The target is citrate lyase holo-[acyl-carrier protein] synthase from Endozoicomonas, or possibly one domain of it: MSRVTLQDMLQARDWRREQQQRMLKQHGGSLISFTINMPGDVKDCYASRVAFEQGLKAVQTLLGKKDWQCLDTLTERKATGPLALMALAQPDTTVVKQAMIELENEHPLGRLFDLDVLDRDGRILSRKEFGAPVRKCLLCHLDAVICARSQQHDIQQLRTHIHELVMSQQTTVDE

The starting design is a 76-residue minibinder: MITEEDLKKALLYYFLGLGPEFREGIEKAIEEFLEEVKKYLKENYKIDDVYDIYDESEQIMTNLFMFLMKLVKENE

In silico complex, binder last:
Amino acid sequence: MSRVTLQDMLQARDWRREQQQRMLKQHGGSLISFTINMPGDVKDCYASRVAFEQGLKAVQTLLGKKDWQCLDTLTERKATGPLALMALAQPDTTVVKQAMIELENEHPLGRLFDLDVLDRDGRILSRKEFGAPVRKCLLCHLDAVICARSQQHDIQQLRTHIHELVMSQQTTVDE
Amino acid sequence: MITEEDLKKALLYYFLGLGPEFREGIEKAIEEFLEEVKKYLKENYKIDDVYDIYDESEQIMTNLFMFLMKLVKENE
């Protein structure tokens, strides 16, 4: 397992932005930007890999159900964590973002998903813009905002819980 | 006065571990540039309560950090 630095994360962010801008210029519709919220300096691990593959499959299924054509897909699986960019023919970013919020809320691993939607101008649509309910903490039932401000949990608690959550989903699938 | 190094430290703790150093750094910067941050978040993300940033994606939080870094540089 590889540890990443702040510089690694900033370089990954810059590269991601460059690809987002390129794909928006090329395709002109909506863009989904998907990453995994994995705490700590090991971003590429079993838990993040499983969450990414399940999330990517869930997004692709939803796109098919909505009949939203995916014009282009870029995936990267790096030490800085997995990334998927999906350019859609659907130009209505509002309905795309609403579907991504619903997916995050409904999927068993959805709390680990960062499903951003960018409009034609590269603006990232916020959850608050859509009146999305405040998400809950990964470890407790408090609102994430309240939990984060109170410092209820350390990194190892978060990582342990994420591992347990992912393992519980793998056991269900295997049966 | 919040410095560029303070913001880099906050960003380090944000990416690599949530802790008091992250919250202290970001909240201190928000307080120092409160009106600029309110305008930025409202205009770019339609966020009226600055603390709602904690419920947003990593990209939005990081974009706020980059905006704050720019403000710090312009005031040096």
């Amino acid at each position: 397992m590889s540890r990443v630095t702040l510089q690694d994360m900033l370089q990954a962010r810059d590269w991601r932005r460059e690809q987002q801008q390129r794909m928006l210029k090329q395709h002109g519709g909506s863009l989904i930007s998907f990453t995994i919220n994995m705490p700590g300096d090991v971003k590429d691990c079993y838990a993040s890999r499983v969450a990414f593959e399940q999330g990517l499959k869930a997004v692709q299924t939803l796109l098919g159900k909505k009949d939203w054509q995916c014009l282009d897909t870029l995936t990267e699986r790096k030490a800085t964590g997995p990334l998927a960019l999906m350019a859609l023919a659907q130009p209505d970013t509002t309905v795309v973002k609403q579907a991504m919020i619903e997916l995050e809320n409904e999927h068993p691993l959805g709390r680990l998903f960062d499903l951003d939607v960018l409009d034609r101008d590269g603006r990232i649509l916020s959850r608050k813009e859509f009146g999305a309910p405040v998400r809950k903490c990964l470890l407790c039932h408090l609102d994430a905002v309240i939990c984060a401000r109170s410092q209820q949990h350390d990194i190892q608690q978060l990582r342990t819980h994420i591992h347990e959550l992912v393992m519980s989903q793998q056991t269900t699938v295997d049966e | 006065m919040i410095t560029e190094e303070d913001l880099k430290k906050a960003l380090l703790y944000y990416f690599l571990g949530l802790g008091p150093e992250f919250r202290e750094g970001i909240e201190k910067a928000i307080e120092e540039f409160l009106e600029e941050v309110k305008k930025y978040l409202k205009e770019n993300y339609k966020i009226d309560d600055v603390y709602d940033i904690y419920d947003e994606s990593e990209q939005i939080m990081t974009n706020l950090f980059m905006f704050l870094m720019k403000l710090v540089k312009e005031n040096e």

The site on the target includes a helix bearing Leu6, Arg13 and Arg16, a strand with Asp114 and Asp116, a largely basic loop from Arg123 to Arg135, and a helix carrying Val145 and Arg149. All structures and outcomes here are computed, with no experiment behind them. Each step makes replacements in the binder and compares the result with the incumbent, the best design so far.

The first step changes lysine 8 to valine, proline 20 to threonine and isoleucine 60 to asparagine. Lys8 grazes the target's Leu6, Pro20 rests on its Gln151, and Ile60 sits against its Ile124 and Ser126. The variant comes out far behind in the prediction, with no reliable placement on the target. Losing the hydrophobic Ile60 is a plausible cause, though any of the three could be responsible.

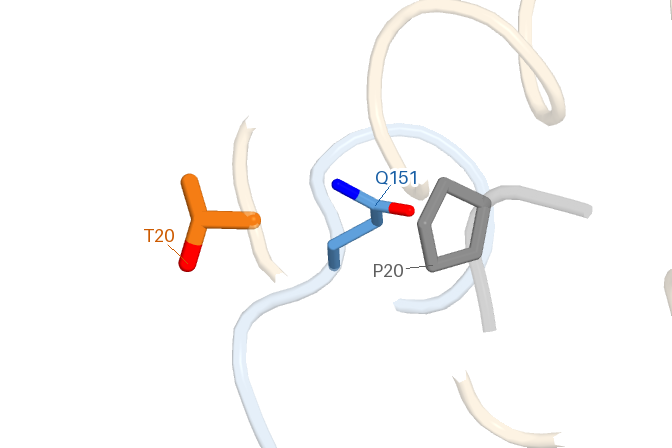
Proline 20 to threonine, overlaid on the incumbent's pose near Gln151, with the old side chain gray, the new one orange and target residues blue. Dashes in these pictures mark polar contacts in a single prediction; the text goes by what most predictions agree on, which may be fewer bonds.

Next come aspartate 55 to leucine, glutamate 56 to aspartate and glutamate 58 to lysine. Asp55 forms salt bridges with the target's Arg127 and Arg135, Glu56 hydrogen-bonds to the backbone of Arg127 and Lys128, and Glu58 pairs with Arg16. This combination scores far below the incumbent and finds no convincing pose. Removing, shortening and reversing acidic groups all at once probably suits this basic surface poorly.

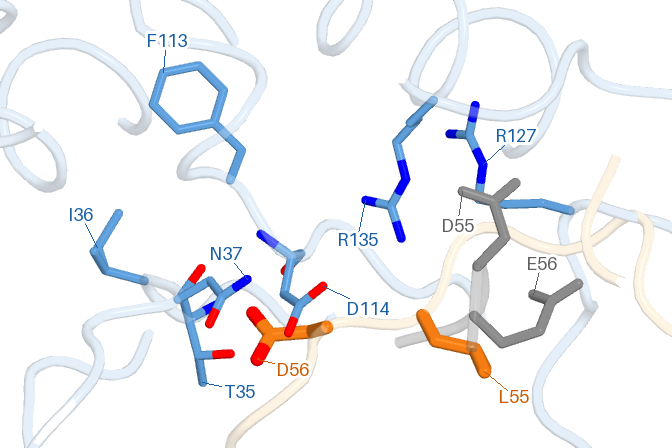
Aspartate 55 to leucine and glutamate 56 to aspartate, overlaid near the target's Asp114, Arg127 and Arg135.

The third step combines asparagine 44 to aspartate, tyrosine 54 to aspartate and glutamate 56 to glycine. Asn44 only brushes the target's Arg123 and Ile124, Tyr54 covers Val145, and Glu56 grips the loop backbone. The design ranks much lower, and its position is uncertain. Glycine has no side chain to offer the loop and aspartate is a poor partner for valine, so either may contribute.

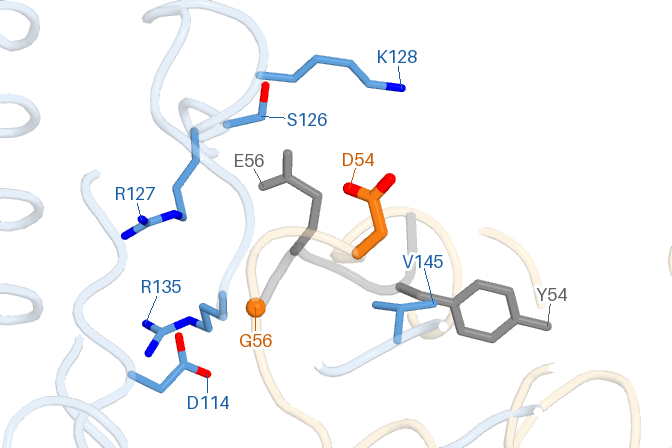
Glutamate 56 to glycine and tyrosine 54 to aspartate, with the target's Arg127, Lys128 and Val145.

Glutamate 56 to proline is then tried alone, at the binder loop position that lies against the target's Ser126 and bonds to Arg127 and Lys128. It scores far below the incumbent, again without a trustworthy pose. Proline removes the carboxylate and constrains the backbone. Together with the aspartate and glycine variants, this suggests that both the reach and the hydrogen bonding of glutamate matter.

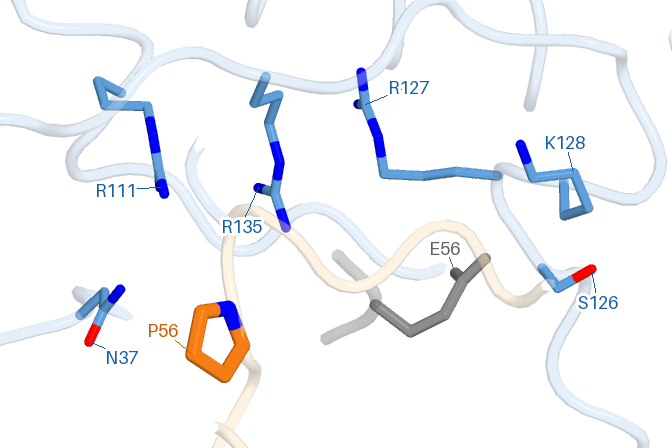
Glutamate 56 to proline, overlaid beside the target's Ser126, Arg127 and Lys128.

Another single replacement is lysine 46 to arginine. Lys46, in a binder loop, forms a salt bridge with the target's Glu129 while lying near the like-charged Arg123. The variant ranks far lower. Arginine keeps the same neighbors, although the binder's Asp55 loses its backbone hydrogen bond to Arg135. These contacts do not readily explain so large a drop.

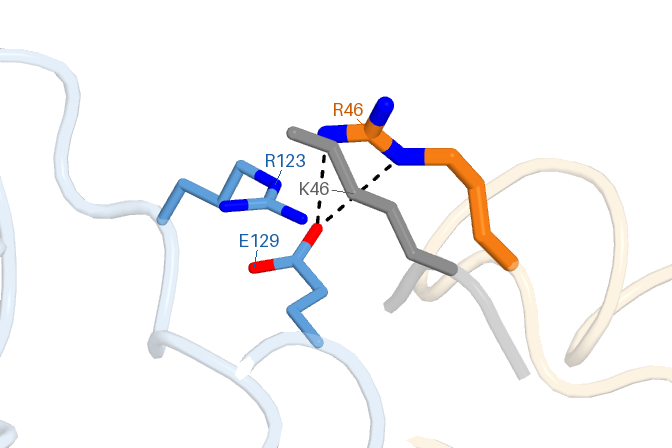
Lysine 46 to arginine, with the target's Arg123 and Glu129.

In the binder's first helix, the next step changes leucine 12 to alanine. The leucine leans on the target's Leu6. This design comes out ahead in the prediction and becomes the incumbent. Alanine still touches Leu6, so a small side chain seems sufficient there, but the contacts leave the gain unexplained.

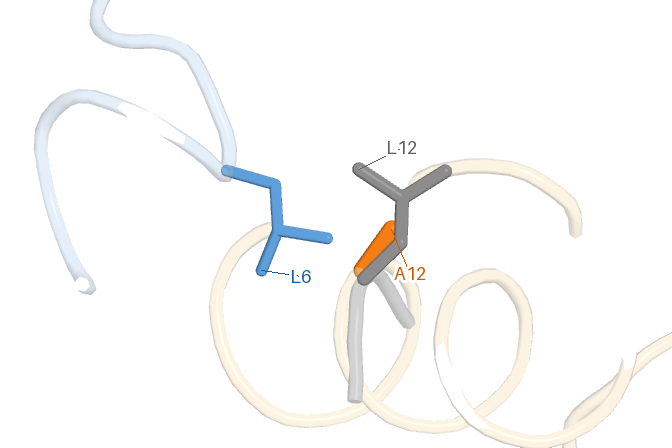
Leucine 12 to alanine, next to the target's Leu6.

Three replacements follow: alanine 12 to phenylalanine, arginine 23 to glutamine and tyrosine 40 to phenylalanine. Ala12 touches the target's Leu6, while neither Arg23 nor Tyr40 has a consistent partner in this incumbent. The trio scores above it, and all three are carried forward.

Phe12 now spans the target's Thr5 and Leu6, Gln23 settles against Arg149, and Phe40 makes no lasting contact. Elsewhere, the binder's Lys8 meets Leu6, its Leu16 meets Gly40, and its Leu18 meets Ile155. Broader hydrophobic contact may help, as may removing a positive charge near Arg149, but no one replacement can claim the credit.

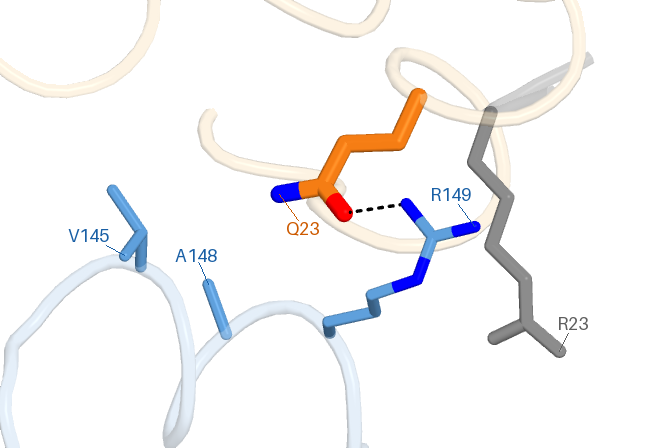
Arginine 23 to glutamine, with the previous binder overlaid on the new pose near the target's Val145, Ala148 and Arg149.

The eighth step is serine 57 to glutamate, in the loop before the binder's fifth helix. Ser57 hydrogen-bonds to the target's Asp116. The result ranks far lower and yields no dependable complex. A likely reason is that a small hydrogen-bond donor gives way to a longer, negative side chain facing another acid.

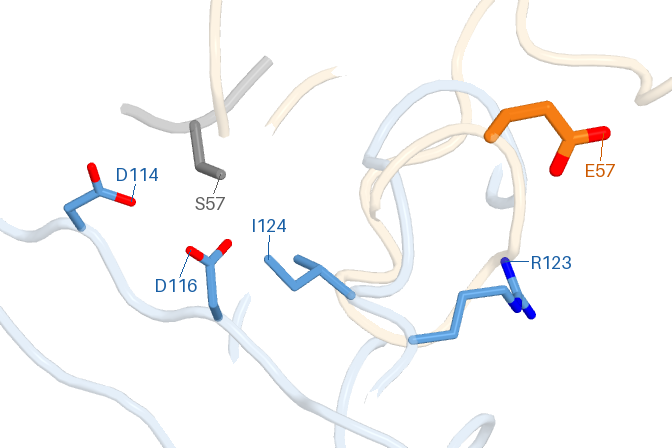
Serine 57 to glutamate, overlaid near the target's Asp114 and Asp116.

Glutamate 56 to aspartate returns, now with isoleucine 60 to serine and threonine 62 to tryptophan. Glu56 holds the target's loop backbone, Ile60 contacts Ile124 and Ser126, and Thr62 lies against Arg13. The prediction puts this variant far behind, with no clear docking position. Aspartate may fall short, serine gives up hydrophobic surface, and tryptophan may crowd Arg13, but these effects cannot be separated.

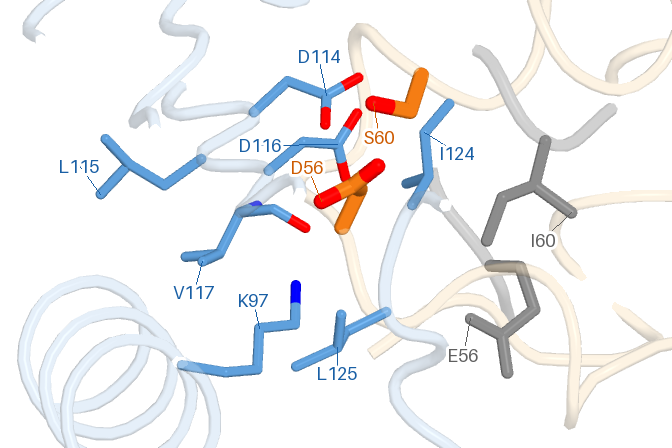
Glutamate 56 to aspartate and isoleucine 60 to serine, overlaid near the target's Asp114, Asp116 and Ile124.

The next step brings lysine 8 to tyrosine, phenylalanine 12 to glutamate and glutamine 59 to glutamate. Lys8 and Phe12 both touch the target's Leu6, and Phe12 also reaches Thr5. Gln59 hydrogen-bonds to Arg16, Gln20, Ser33 and Asp116. The design scores far below the incumbent.

Tyr8 and Glu12 still touch Leu6, but the Thr5 contact is gone. Glu59 trades the glutamine's network for salt bridges to Arg13, Arg16 and Arg17, while the binder's Glu58 loses its own bridge to Arg16. An amide both donates and accepts hydrogen bonds, which may suit this spot better than a charge does. Placing Glu12 against a leucine could also be costly.

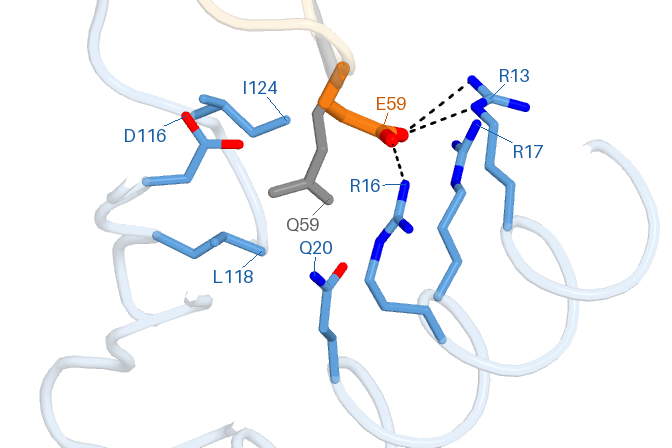
Glutamine 59 to glutamate, among the target's Arg13, Arg16, Arg17, Gln20 and Asp116.

Aspartate 55 to serine alters the residue in the binder's fourth helix that pairs with the target's Arg127 and Arg135 and touches Val134. It ranks about level with the incumbent, which stays. Ser55 retains the Val134 contact and a backbone hydrogen bond to Arg127, but the salt bridges disappear, as does the backbone bond from the binder's Glu56 to Arg135. The negative charge at 55 therefore looks dispensable.

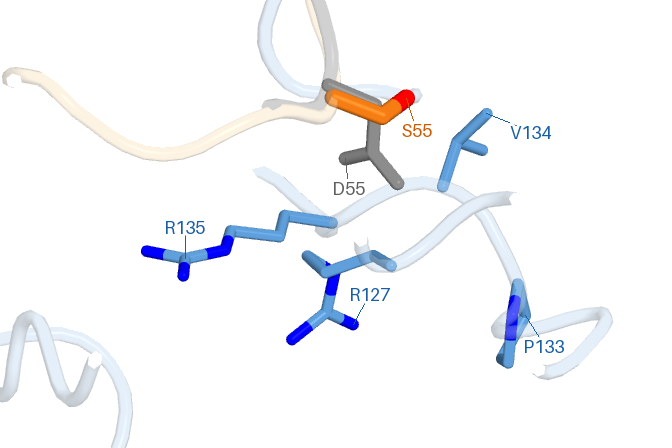
Aspartate 55 to serine, beside the target's Arg127, Val134 and Arg135.

The twelfth step changes phenylalanine 15 to tyrosine, glutamate 58 to leucine and glutamine 59 to asparagine. Phe15 nestles against the target's Leu6 and Met9, Glu58 pairs with Arg16, and Gln59 makes its network of hydrogen bonds. This variant comes out far behind in the prediction and has no well-defined pose. A hydroxyl in a hydrophobic patch, a lost salt bridge and a shorter amide are all possible causes.

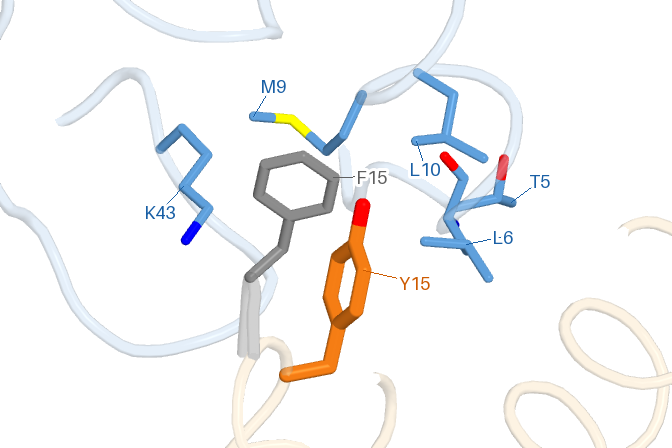
Phenylalanine 15 to tyrosine, with the target's Leu6, Met9 and Lys43.

Asparagine 63 to phenylalanine replaces a residue in the binder's fifth helix that hydrogen-bonds to the target's Arg13. The design ranks much lower and cannot be placed with confidence. The ring cannot reproduce that bond, and its bulk may keep the helix from seating.

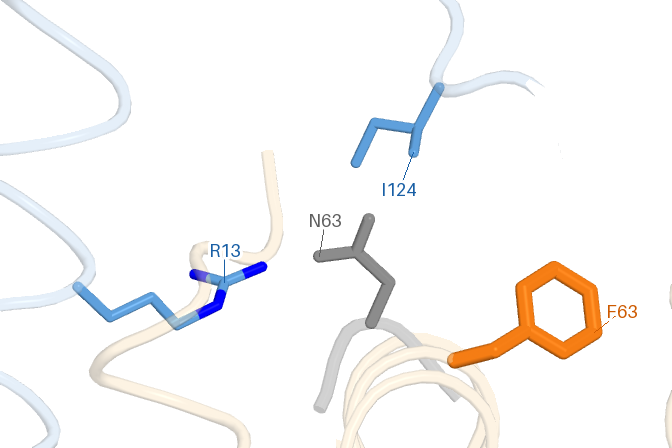
Asparagine 63 to phenylalanine, overlaid near the target's Arg13 and Ile124.

In the binder's second helix comes glutamine 23 to tryptophan, where the glutamine rests on the target's Arg149. The variant scores about the same, and the incumbent is retained. Trp23 extends over Val145 and Ala148 as well as Arg149. The position appears to have room for bulk, though the extra contact brings no clear predicted benefit.

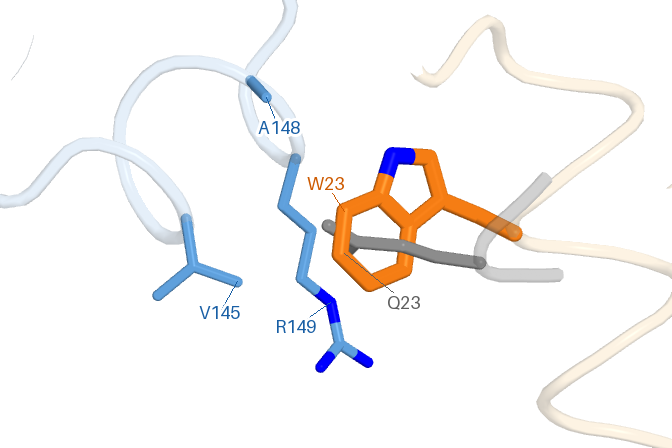
Glutamine 23 to tryptophan, against the target's Val145, Ala148 and Arg149.

Aspartate 55 to methionine revisits the partner of the target's Arg127, Val134 and Arg135. It scores far below the incumbent, with no settled pose. Since serine is tolerated, lost charge alone is an unlikely explanation. The position more probably needs a small, polar side chain, which also fits the earlier leucine variant.

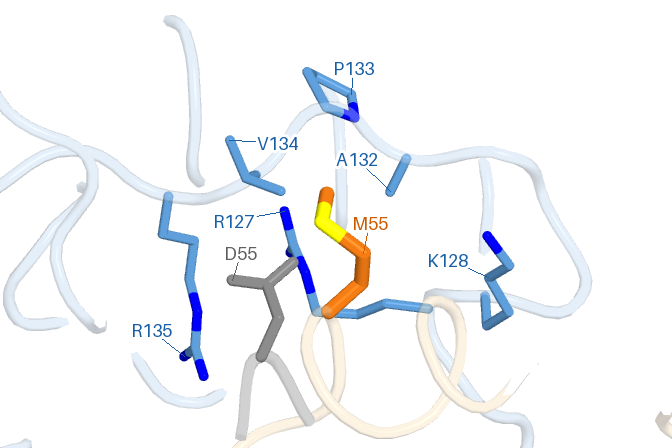
Aspartate 55 to methionine, overlaid near the target's Arg127, Val134 and Arg135.

The best design overall comes from the seventh step. It differs from the start by leucine 12 to phenylalanine, arginine 23 to glutamine and tyrosine 40 to phenylalanine, ranks far higher, and has a confidently predicted interface.

Its sequence is: MITEEDLKKALFYYFLGLGPEFQEGIEKAIEEFLEEVKKFLKENYKIDDVYDIYDESEQIMTNLFMFLMKLVKENE

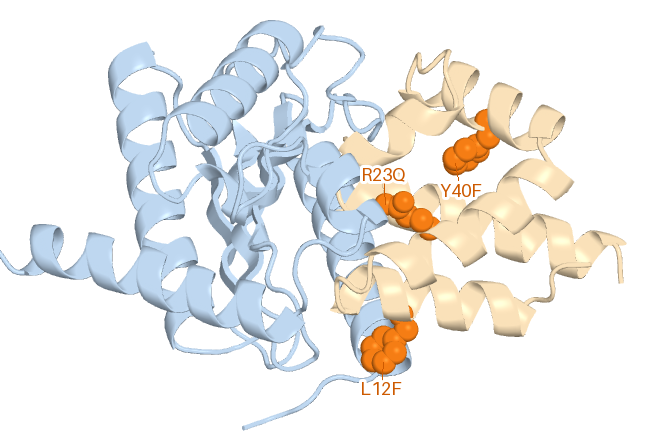
The whole final complex, with the target pale blue, the binder pale orange and side chains that differ from the start as orange spheres.

Against this target, the predictions favor a largely polar core at binder positions 55 to 63. Single replacements support a small polar residue at 55, glutamate at 56 for the backbone of the target's Arg127 and Lys128, serine at 57 for Asp116, and asparagine at 63 for Arg13. Glu58, Gln59 and the hydrophobic Ile60 also look worth keeping, though they are tested only in combinations.

Around that core, the predictions favor nonpolar side chains at binder positions 12 and 15 facing the target's Leu6, and accept either glutamine or tryptophan at 23 beside Arg149. They argue against long hydrophobic side chains at 55, proline at 56, glutamate at 57, a bulky ring at 63, and arginine in place of Lys46.